The target was a DUF2267 domain-containing protein from Streptomycetaceae.

Target sequence: MRYEEMTGLVQARAQLPDRQSAERAVRATLETLAERIPDGLADHMAAQLPHEAAEPLRRVAASHEGSPEERAYRRDHGERFDLTGFAGRIAWRTEHTEEEALREAAAFFEVLDSAVDPELMEKLYGVLPNDIRELLPESRAEQSAPPE

Starting minibinder sequence: DDDDDDDTDEFFRRIFKRFMREAKALYEELGIDEFDRYVHRAFDNFFARFFAIKRAYRRNGKGISEEEIEEELEEAFEAFLEAMREFLRRRQQ

In silico complex, binder last:
């Protein structure tokens, strides 16, 4: 998926007024997501995305602050925060409200589901906490109701 | 259509945006790196407090004045600002 296609789809789904707002939402969501997930998953995601979307993922994953134990934990598990923290960081980065940030993140995850391999989306479901997982497309993941 | 409470959302939206402008101005003035993990942790604590107050107001707000809620939010924001100032003081030792 090309970057312009990605931002256009997010703009439409989140009902954003222009392409610049959609670019901010996409970048903010990717930066926040990169903070929450393991570095290896962020690297896999970056490899499947256009350069403009991959850049925020790589920039966050290159962070080296904190004690060796904190860095090792974040590398393997991401930084611990819940849906409130997730929405708040996106709201901060976009200068939107928390409700707008949640809508933009949900729109982004719908587009991401179309942009990356199903295996990567399954890994994403596996690492995210239940409250953040609610932002992901339900129809894409293996749910509690397997095929008959 | 909107599934939000109009008056409640507008009150909290206005205050939240004011706090964001004040925090960003402080970041610029002090040269704070927004990817600094201490800064993120302080901001997460502020967000958790802010949104907890909003949720409590939505459930039980008829007994609490907007002035009392705004005072609670101001206290949470001042705690965030103090955490930021403390962080900078320690880095300059």
């Amino acid at each position: 998926m090309r970057y312009e296609e990605m931002t256009g789809l997010v703009q439409a789904r989140a009902q954003l007024p222009d392409r610049q707002s959609a670019e901010r939402a996409v970048r903010a969501t990717l930066e926040t997501l990169a903070e929450r997930i393991p570095d290896g998953l962020a690297d896999h995601m970056a490899a499947q995305l256009p350069h403009e979307a991959a850049e925020p993922l790589r920039r966050v994953a290159a962070s080296h602050e904190g004690s060796p134990e904190e860095r090792a934990y974040r590398r393997d598990h991401g930084e611990r925060f819940d849906l409130t923290g997730f929405a708040g960081r996106i709201a901060w980065r976009t200068e939107h409200t928390e409700e707008e940030a949640l809508r933009e993140a949900a729109a982004f995850f719908e587009v991401l589901d179309s942009a990356v391999d199903p295996e990567l989306m399954e890994k994403l479901y596996g690492v995210l906490p239940n409250d953040i997982r609610e932002l992901l497309p339900e129809s894409r993941a293996e749910q509690s109701a397997p095929p008959e | 259509d909107d599934d939000d409470d109009d008056d409640t959302d507008e009150f909290f939206r206005r205050i939240f945006k004011r706090f964001m402008r004040e925090a960003k101005a402080l970041y610029e003035e002090l040269g704070i790196d927004e990817f600094d993990r201490y800064v993120h942790r302080a901001f997460d604590n502020f967000f958790a407090r802010f949104f907890a107050i909003k949720r409590a107001y939505r459930r039980n707000g008829k007994g609490i004045s907007e002035e009392e809620i705004e005072e609670e939010l101001e206290e949470a924001f001042e705690a965030f600002l103090e955490a930021m100032r403390e962080f900078l003081r320690r880095r300059q030792q």

None of these binders was made or assayed, and all structures and outcomes are computed predictions.

## Trial 1: Position 20

The first replacement was Met20 to Ile in the binder's first helix, where methionine lay against target Trp92 and Glu95. Introducing it increased predicted affinity, and the variant became the incumbent, the design on which further replacements were made. Isoleucine kept both contacts, and binder Phe43 gained one with target Gly88. The less flexible side chain may have filled the same space at a lower entropic cost.

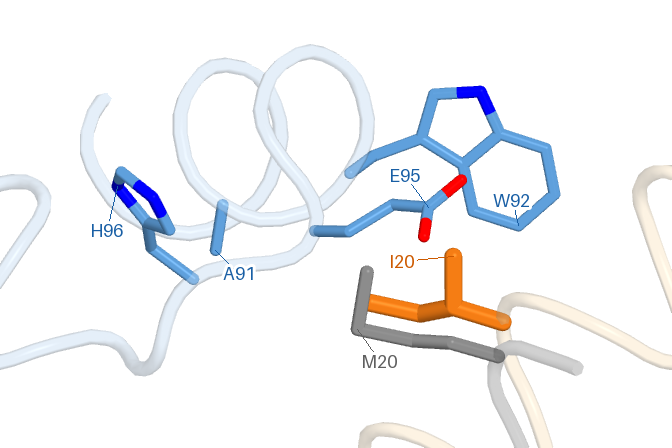
Met20 (gray) to Ile (orange), with target Ala91, Trp92, Glu95 and His96 in blue. In every panel, a dashed line is a polar contact in that particular model; the discussion ignores those that don't recur across predictions.

## Trial 2: Position 17

Binder Lys17, which only grazed target Glu95, was changed to Pro. The prediction was that binding would weaken if this replacement were made, so lysine stayed. Proline made no lasting contact, and binder Phe35 and Phe43 parted from target Arg93 and Gly88, respectively. Lacking a backbone amide hydrogen, proline probably disturbed the first helix.

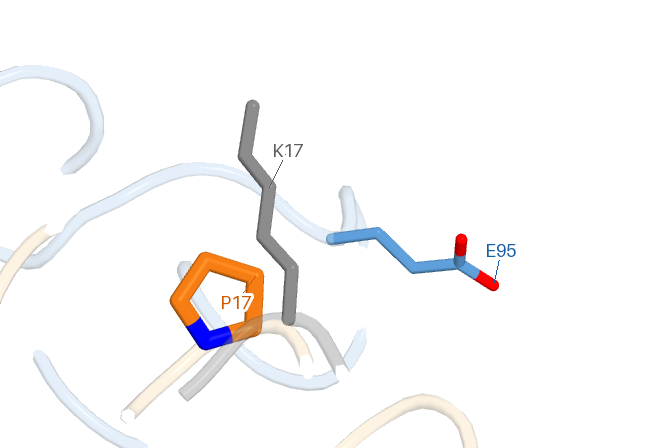
Lys17 to Pro, with target Glu95.

## Trial 3: Position 37

In the binder's second helix, Arg37, in marginal contact with target Glu65, was changed to Gln. The replacement scarcely moved predicted binding and was not kept. Glutamine brushed Glu65 just as lightly, while binder Phe35 lost contact with target Arg93. Arginine's charge apparently contributed little here.

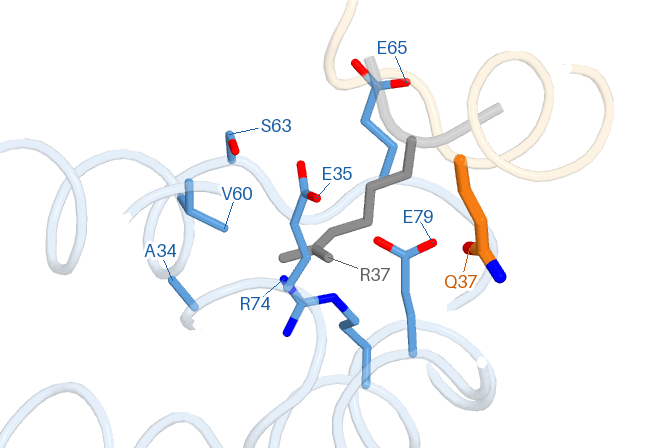
Arg37 to Gln, with target Glu65, Arg74 and Glu79.

## Trial 4: Position 41

Binder Arg41, a second-helix residue with no persistent target contact, was changed to Leu. The variant's computed affinity seemed about the same as that of the incumbent, which was retained. Leucine did not engage the target either, which probably explains the indifference.

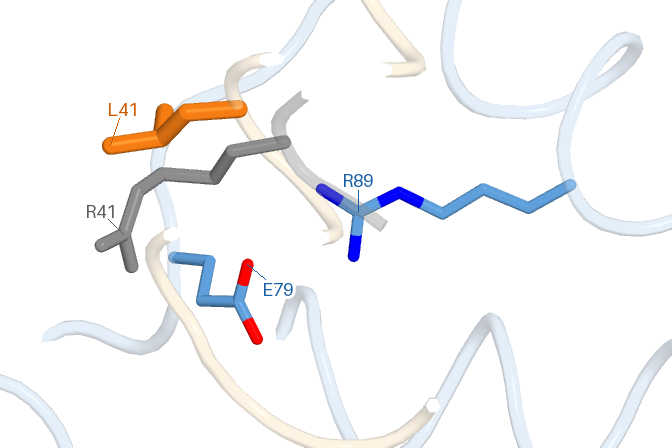
Arg41 to Leu, with target Glu79 and Arg89.

## Trial 5: Positions 44 and 54

This trial combined Asp44 to Ser and Lys54 to Arg in the binder's second helix. Asp44 formed a salt bridge with target Arg89, despite the nearby negative charge of target Glu79, while Lys54 paired with target Glu98 and Glu99. Introducing both greatly decreased predicted affinity, and they were discarded. The variant could not be placed reliably on the target. Since arginine preserves lysine's charge, losing the aspartate was the likelier cause, although neither replacement was tried alone.

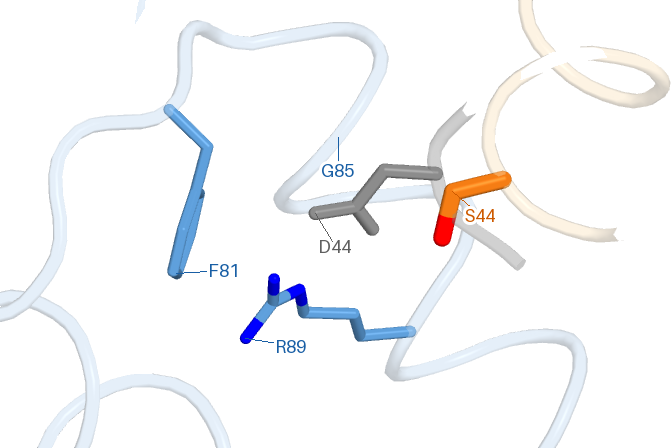
Asp44 to Ser, with target Phe81, Gly85 and Arg89.

## Trial 6: Position 16

Binder Phe16, resting on target Ala91 from the first helix, was changed to Tyr. Binding was expected to weaken if tyrosine were introduced, and phenylalanine remained. No dependable binding geometry emerged. The added hydroxyl may have been costly to bury without a hydrogen-bonding partner.

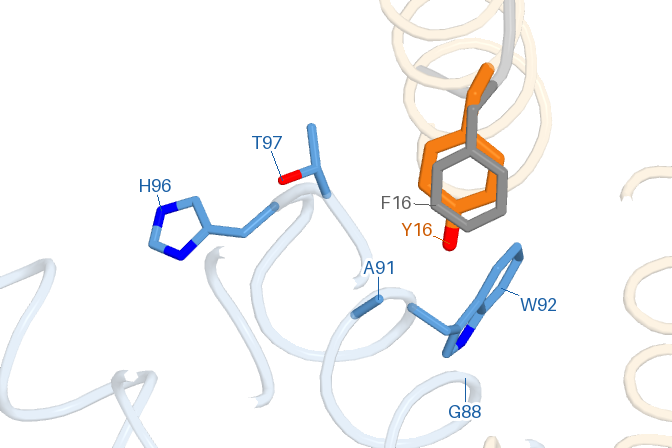
Phe16 to Tyr, with target Ala91, Trp92 and Thr97.

## Trial 7: Positions 35 and 37

Phe35 to Tyr, in the loop between the binder's first two helices, was paired with Arg37 to Glu. Phe35 lay against target Glu31 and Arg93, and Arg37 skimmed target Glu65. The pair made little difference to predicted binding and was set aside. Nevertheless, Tyr35 hydrogen-bonded to target Glu31 and Arg59, and Glu37 formed a salt bridge with target Arg74. Desolvation, along with repulsion between Glu37 and target Glu79, may have offset these gains.

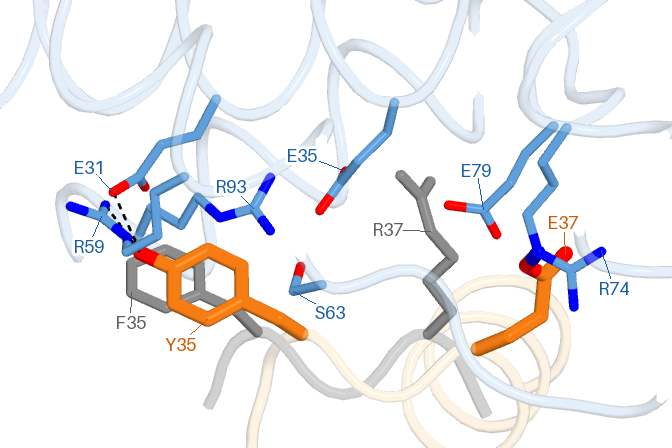
Phe35 to Tyr and Arg37 to Glu, with target Glu31, Arg59, Arg74 and Glu79.

## Trial 8: Position 47

Binder Phe47, which covered target Thr84, Gly88 and Glu98 from the second helix, was changed to Ser. The variant's modelled affinity appeared lower than the incumbent's, and it was dropped. Its position on the target was uncertain, but a small polar residue presumably could not cover the surface left open by Gly88.

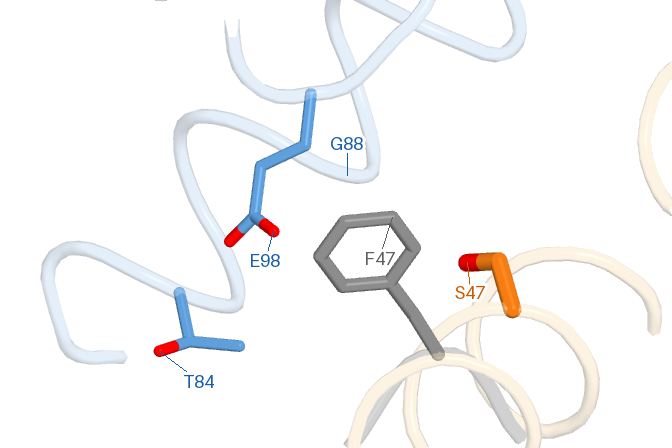
Phe47 to Ser, with target Thr84, Gly88 and Glu98.

## Trial 9: Position 24

Lys24 in the binder's first helix was changed to Ser. Lysine lay along target Trp92, hydrogen-bonded to its backbone and formed a salt bridge with target Glu95. Introducing serine decreased predicted affinity, so the incumbent stood. The complex could not be modelled with confidence, though serine was probably too short to maintain these contacts and had no charge for the salt bridge.

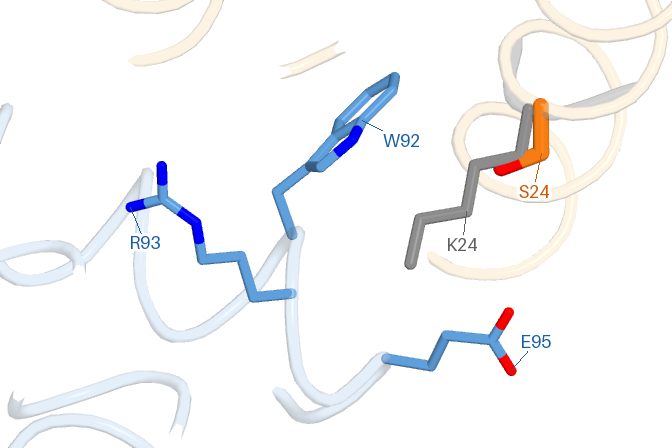
Lys24 to Ser, with target Trp92, Arg93 and Glu95.

## Trial 10: Position 21

Binder Arg21, a first-helix residue that just reached target Glu95, was changed to Lys. Binding was predicted to improve with this replacement, and it was carried forward. Lysine itself held no consistent contact. Binder His40 gained a hydrogen bond to target Glu79 and binder Phe51 met target Gly88, while binder Tyr27 and Phe43 left target Trp92 and Gly88, respectively. These mixed changes did not clearly explain the gain.

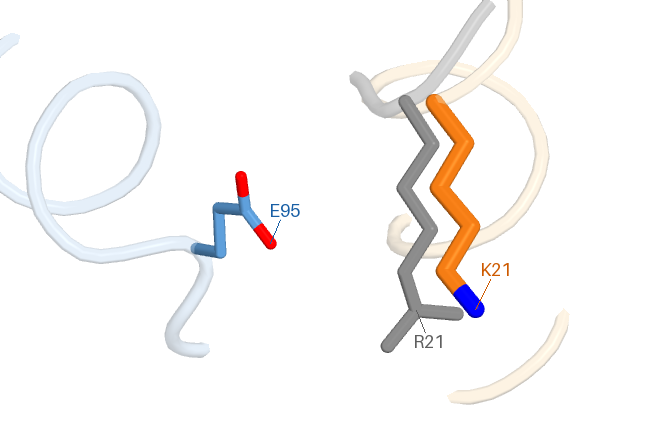
Arg21 to Lys, with target Glu95.

## Trial 11: Positions 37 and 47

Arg37 to Trp and Phe47 to Met were made together in the binder's second helix. In the incumbent, Arg37 formed a salt bridge with target Glu79 but pressed against the like-charged target Arg74, and Phe47 touched target Gly88, Arg89 and Trp92. The pair improved predicted binding and gave a new incumbent.

The binder shifted on the target, with Trp37 hydrogen-bonding to target Glu65 and lying across Glu65, Gly66 and Glu70, while Met47 still covered Gly88. Relief of charge repulsion and a more adaptable nonpolar side chain may both have helped, but their effects could not be separated.

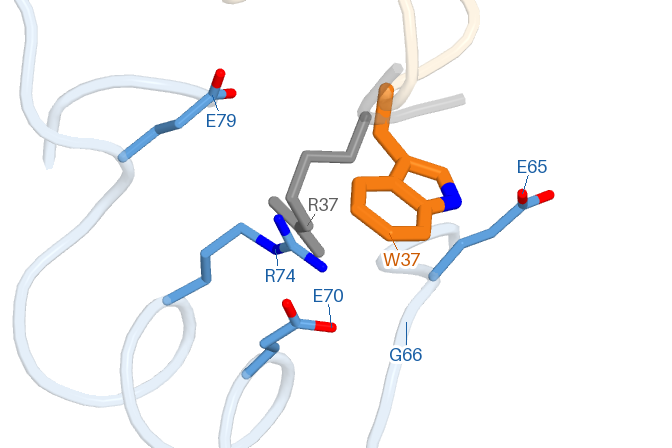
Arg37 to Trp, with target Glu65, Gly66, Glu70, Arg74 and Glu79.

## Trial 12: Positions 35 and 37

Binder Phe35, now against target Arg89 and Trp92, was changed to His, and binder Trp37, on the patch around target Glu65, to Glu. The variant's predicted affinity was lower than the incumbent's, and neither replacement was kept. His35 made only glancing contact with target Glu35 and Arg93, while Glu37 sat against the like-charged target Glu79. Lost aromatic packing and added repulsion were both plausible causes.

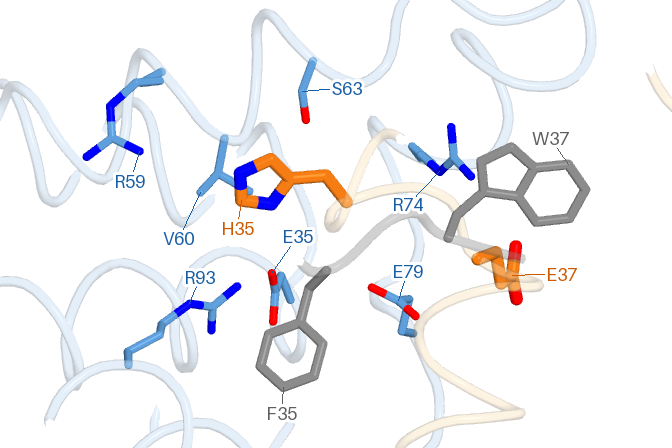
Phe35 to His and Trp37 to Glu, with target Glu35, Arg74, Glu79 and Arg93.

## Trial 13: Position 48

Ala48, in the binder's second helix and lightly touching target Thr84, was changed to Glu. Introducing glutamate sharply decreased predicted affinity, and alanine was retained. No reliable arrangement of the complex was found. The site may have had too little room for a longer side chain.

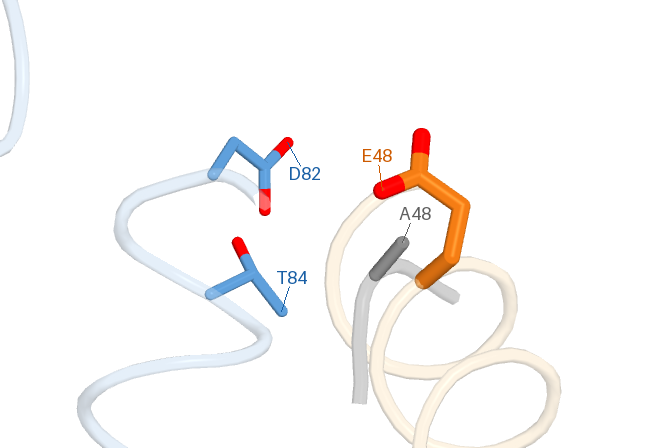
Ala48 to Glu, with target Asp82 and Thr84.

## Trial 14: Position 48

Binder Ala48, beside target Thr84, was next changed to Lys. Binding was expected to weaken greatly if lysine were introduced, so the incumbent remained. Lys48 only brushed target Asp82 and Thr84, and binder His40 lost its hydrogen bond to target Glu79, while binder Trp37 and Phe50 left target Glu70 and Glu98. The similar result with opposite charges suggested a problem of fit.

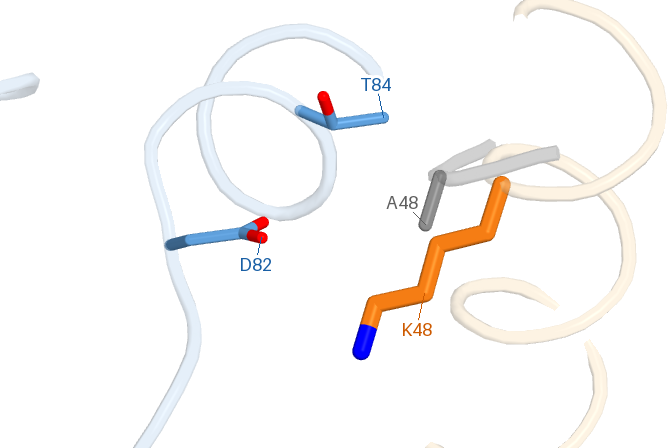
Ala48 to Lys, with target Asp82 and Thr84.

## Trial 15: Positions 27 and 48

Binder Tyr27, which leaned on target Trp92 from the first helix, was changed to Asp, and binder Ala48, near target Thr84, to Leu. The combination severely impaired predicted binding and was rejected. The binder's placement was unresolved. Removing an aromatic neighbour of Trp92, crowding position 48, or both could have been responsible.

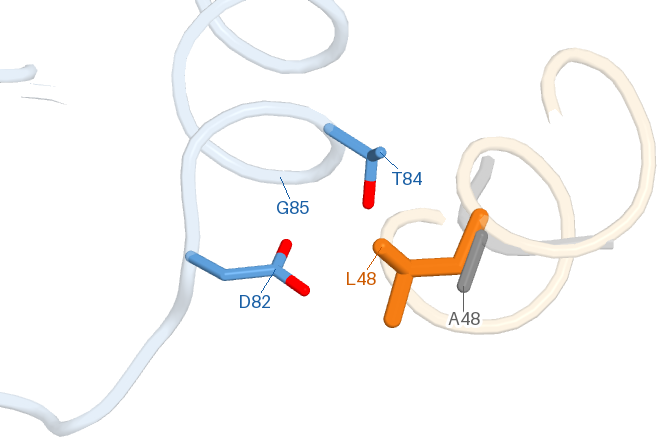
Ala48 to Leu, with the variant laid onto the incumbent's pose beside target Asp82, Thr84 and Gly85.

## Trial 16: Position 48

Binder Ala48, with its faint contact to target Thr84, was changed to Pro. The variant's computed affinity appeared far lower than the incumbent's, and alanine again stayed. Proline settled against Thr84, but the binder shifted. Despite some new contacts, its Phe16 and Lys17 left target Thr97, and its Lys24 lost the hydrogen bond to target Trp92. Proline probably distorted the second helix.

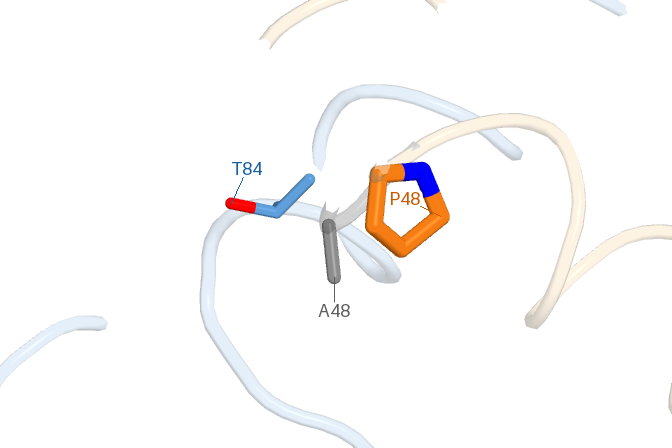
Ala48 to Pro, with target Thr84.

## Trial 17: Positions 13 and 87

Arg13 to Lys in the binder's first helix was combined with Phe87 to Tyr in its third. Arg13 rested on target Thr97, whereas Phe87 had no regular partner on the target. Introducing the pair increased predicted affinity, and both were kept. Lys13 preserved the Thr97 contact, and Tyr87 remained unengaged. Binder Glu34 gained a hydrogen bond to target Trp92, but other contacts disappeared, including that of binder Trp37 with target Glu65. The contacts offered no clear explanation, and neither replacement could be credited alone.

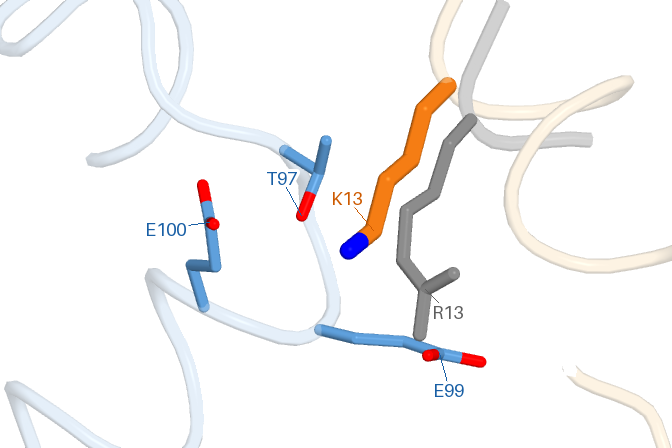
Arg13 to Lys, with target Thr97, Glu99 and Glu100.

## The final design

The best design carried Arg13 to Lys, Met20 to Ile, Arg21 to Lys, Arg37 to Trp, Phe47 to Met and Phe87 to Tyr. It was predicted to bind far better than the starting design, with a confidently modelled interface.

Final sequence: DDDDDDDTDEFFKRIFKRFIKEAKALYEELGIDEFDWYVHRAFDNFMARFFAIKRAYRRNGKGISEEEIEEELEEAFEAFLEAMREYLRRRQQ

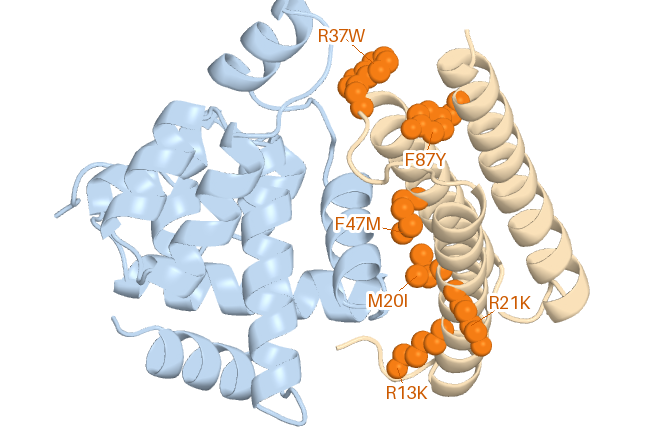
The final complex, with the target in pale blue, the binder in pale orange and the replaced side chains as orange spheres.

## What the predictions favored

The predictions favored two binder helices presenting nonpolar side chains to the target surface from Thr84 to Trp92. Binder Ile20, Ala23, Tyr27 and Phe43 surrounded target Trp92, with isoleucine preferred to methionine at position 20. Binder Phe16 covered target Ala91, and binder Phe51 lay on target Thr84 and Ala87. Binder position 47 appeared to need a sizeable hydrophobic residue, Phe or Met, over target Gly88.

Complementary polar residues bordered this core. Binder Lys24 paired with target Glu95, binder Asp44 with target Arg89, binder Lys54 with target Glu98 and Glu99, and binder Arg58 with Glu99, while binder His40 hydrogen-bonded to target Glu79 and Arg89. Binder positions 37 and 41 were more tolerant, and Trp37, which ended against target Arg74, was tried only alongside Met47.

Within the binder, the predictions disfavored proline at helical positions 17 and 48, tyrosine at 16, serine at 24 or 47, and probably the loss of Asp44. They strongly favored keeping a small, helix-compatible alanine at position 48, despite its slight contact with the target.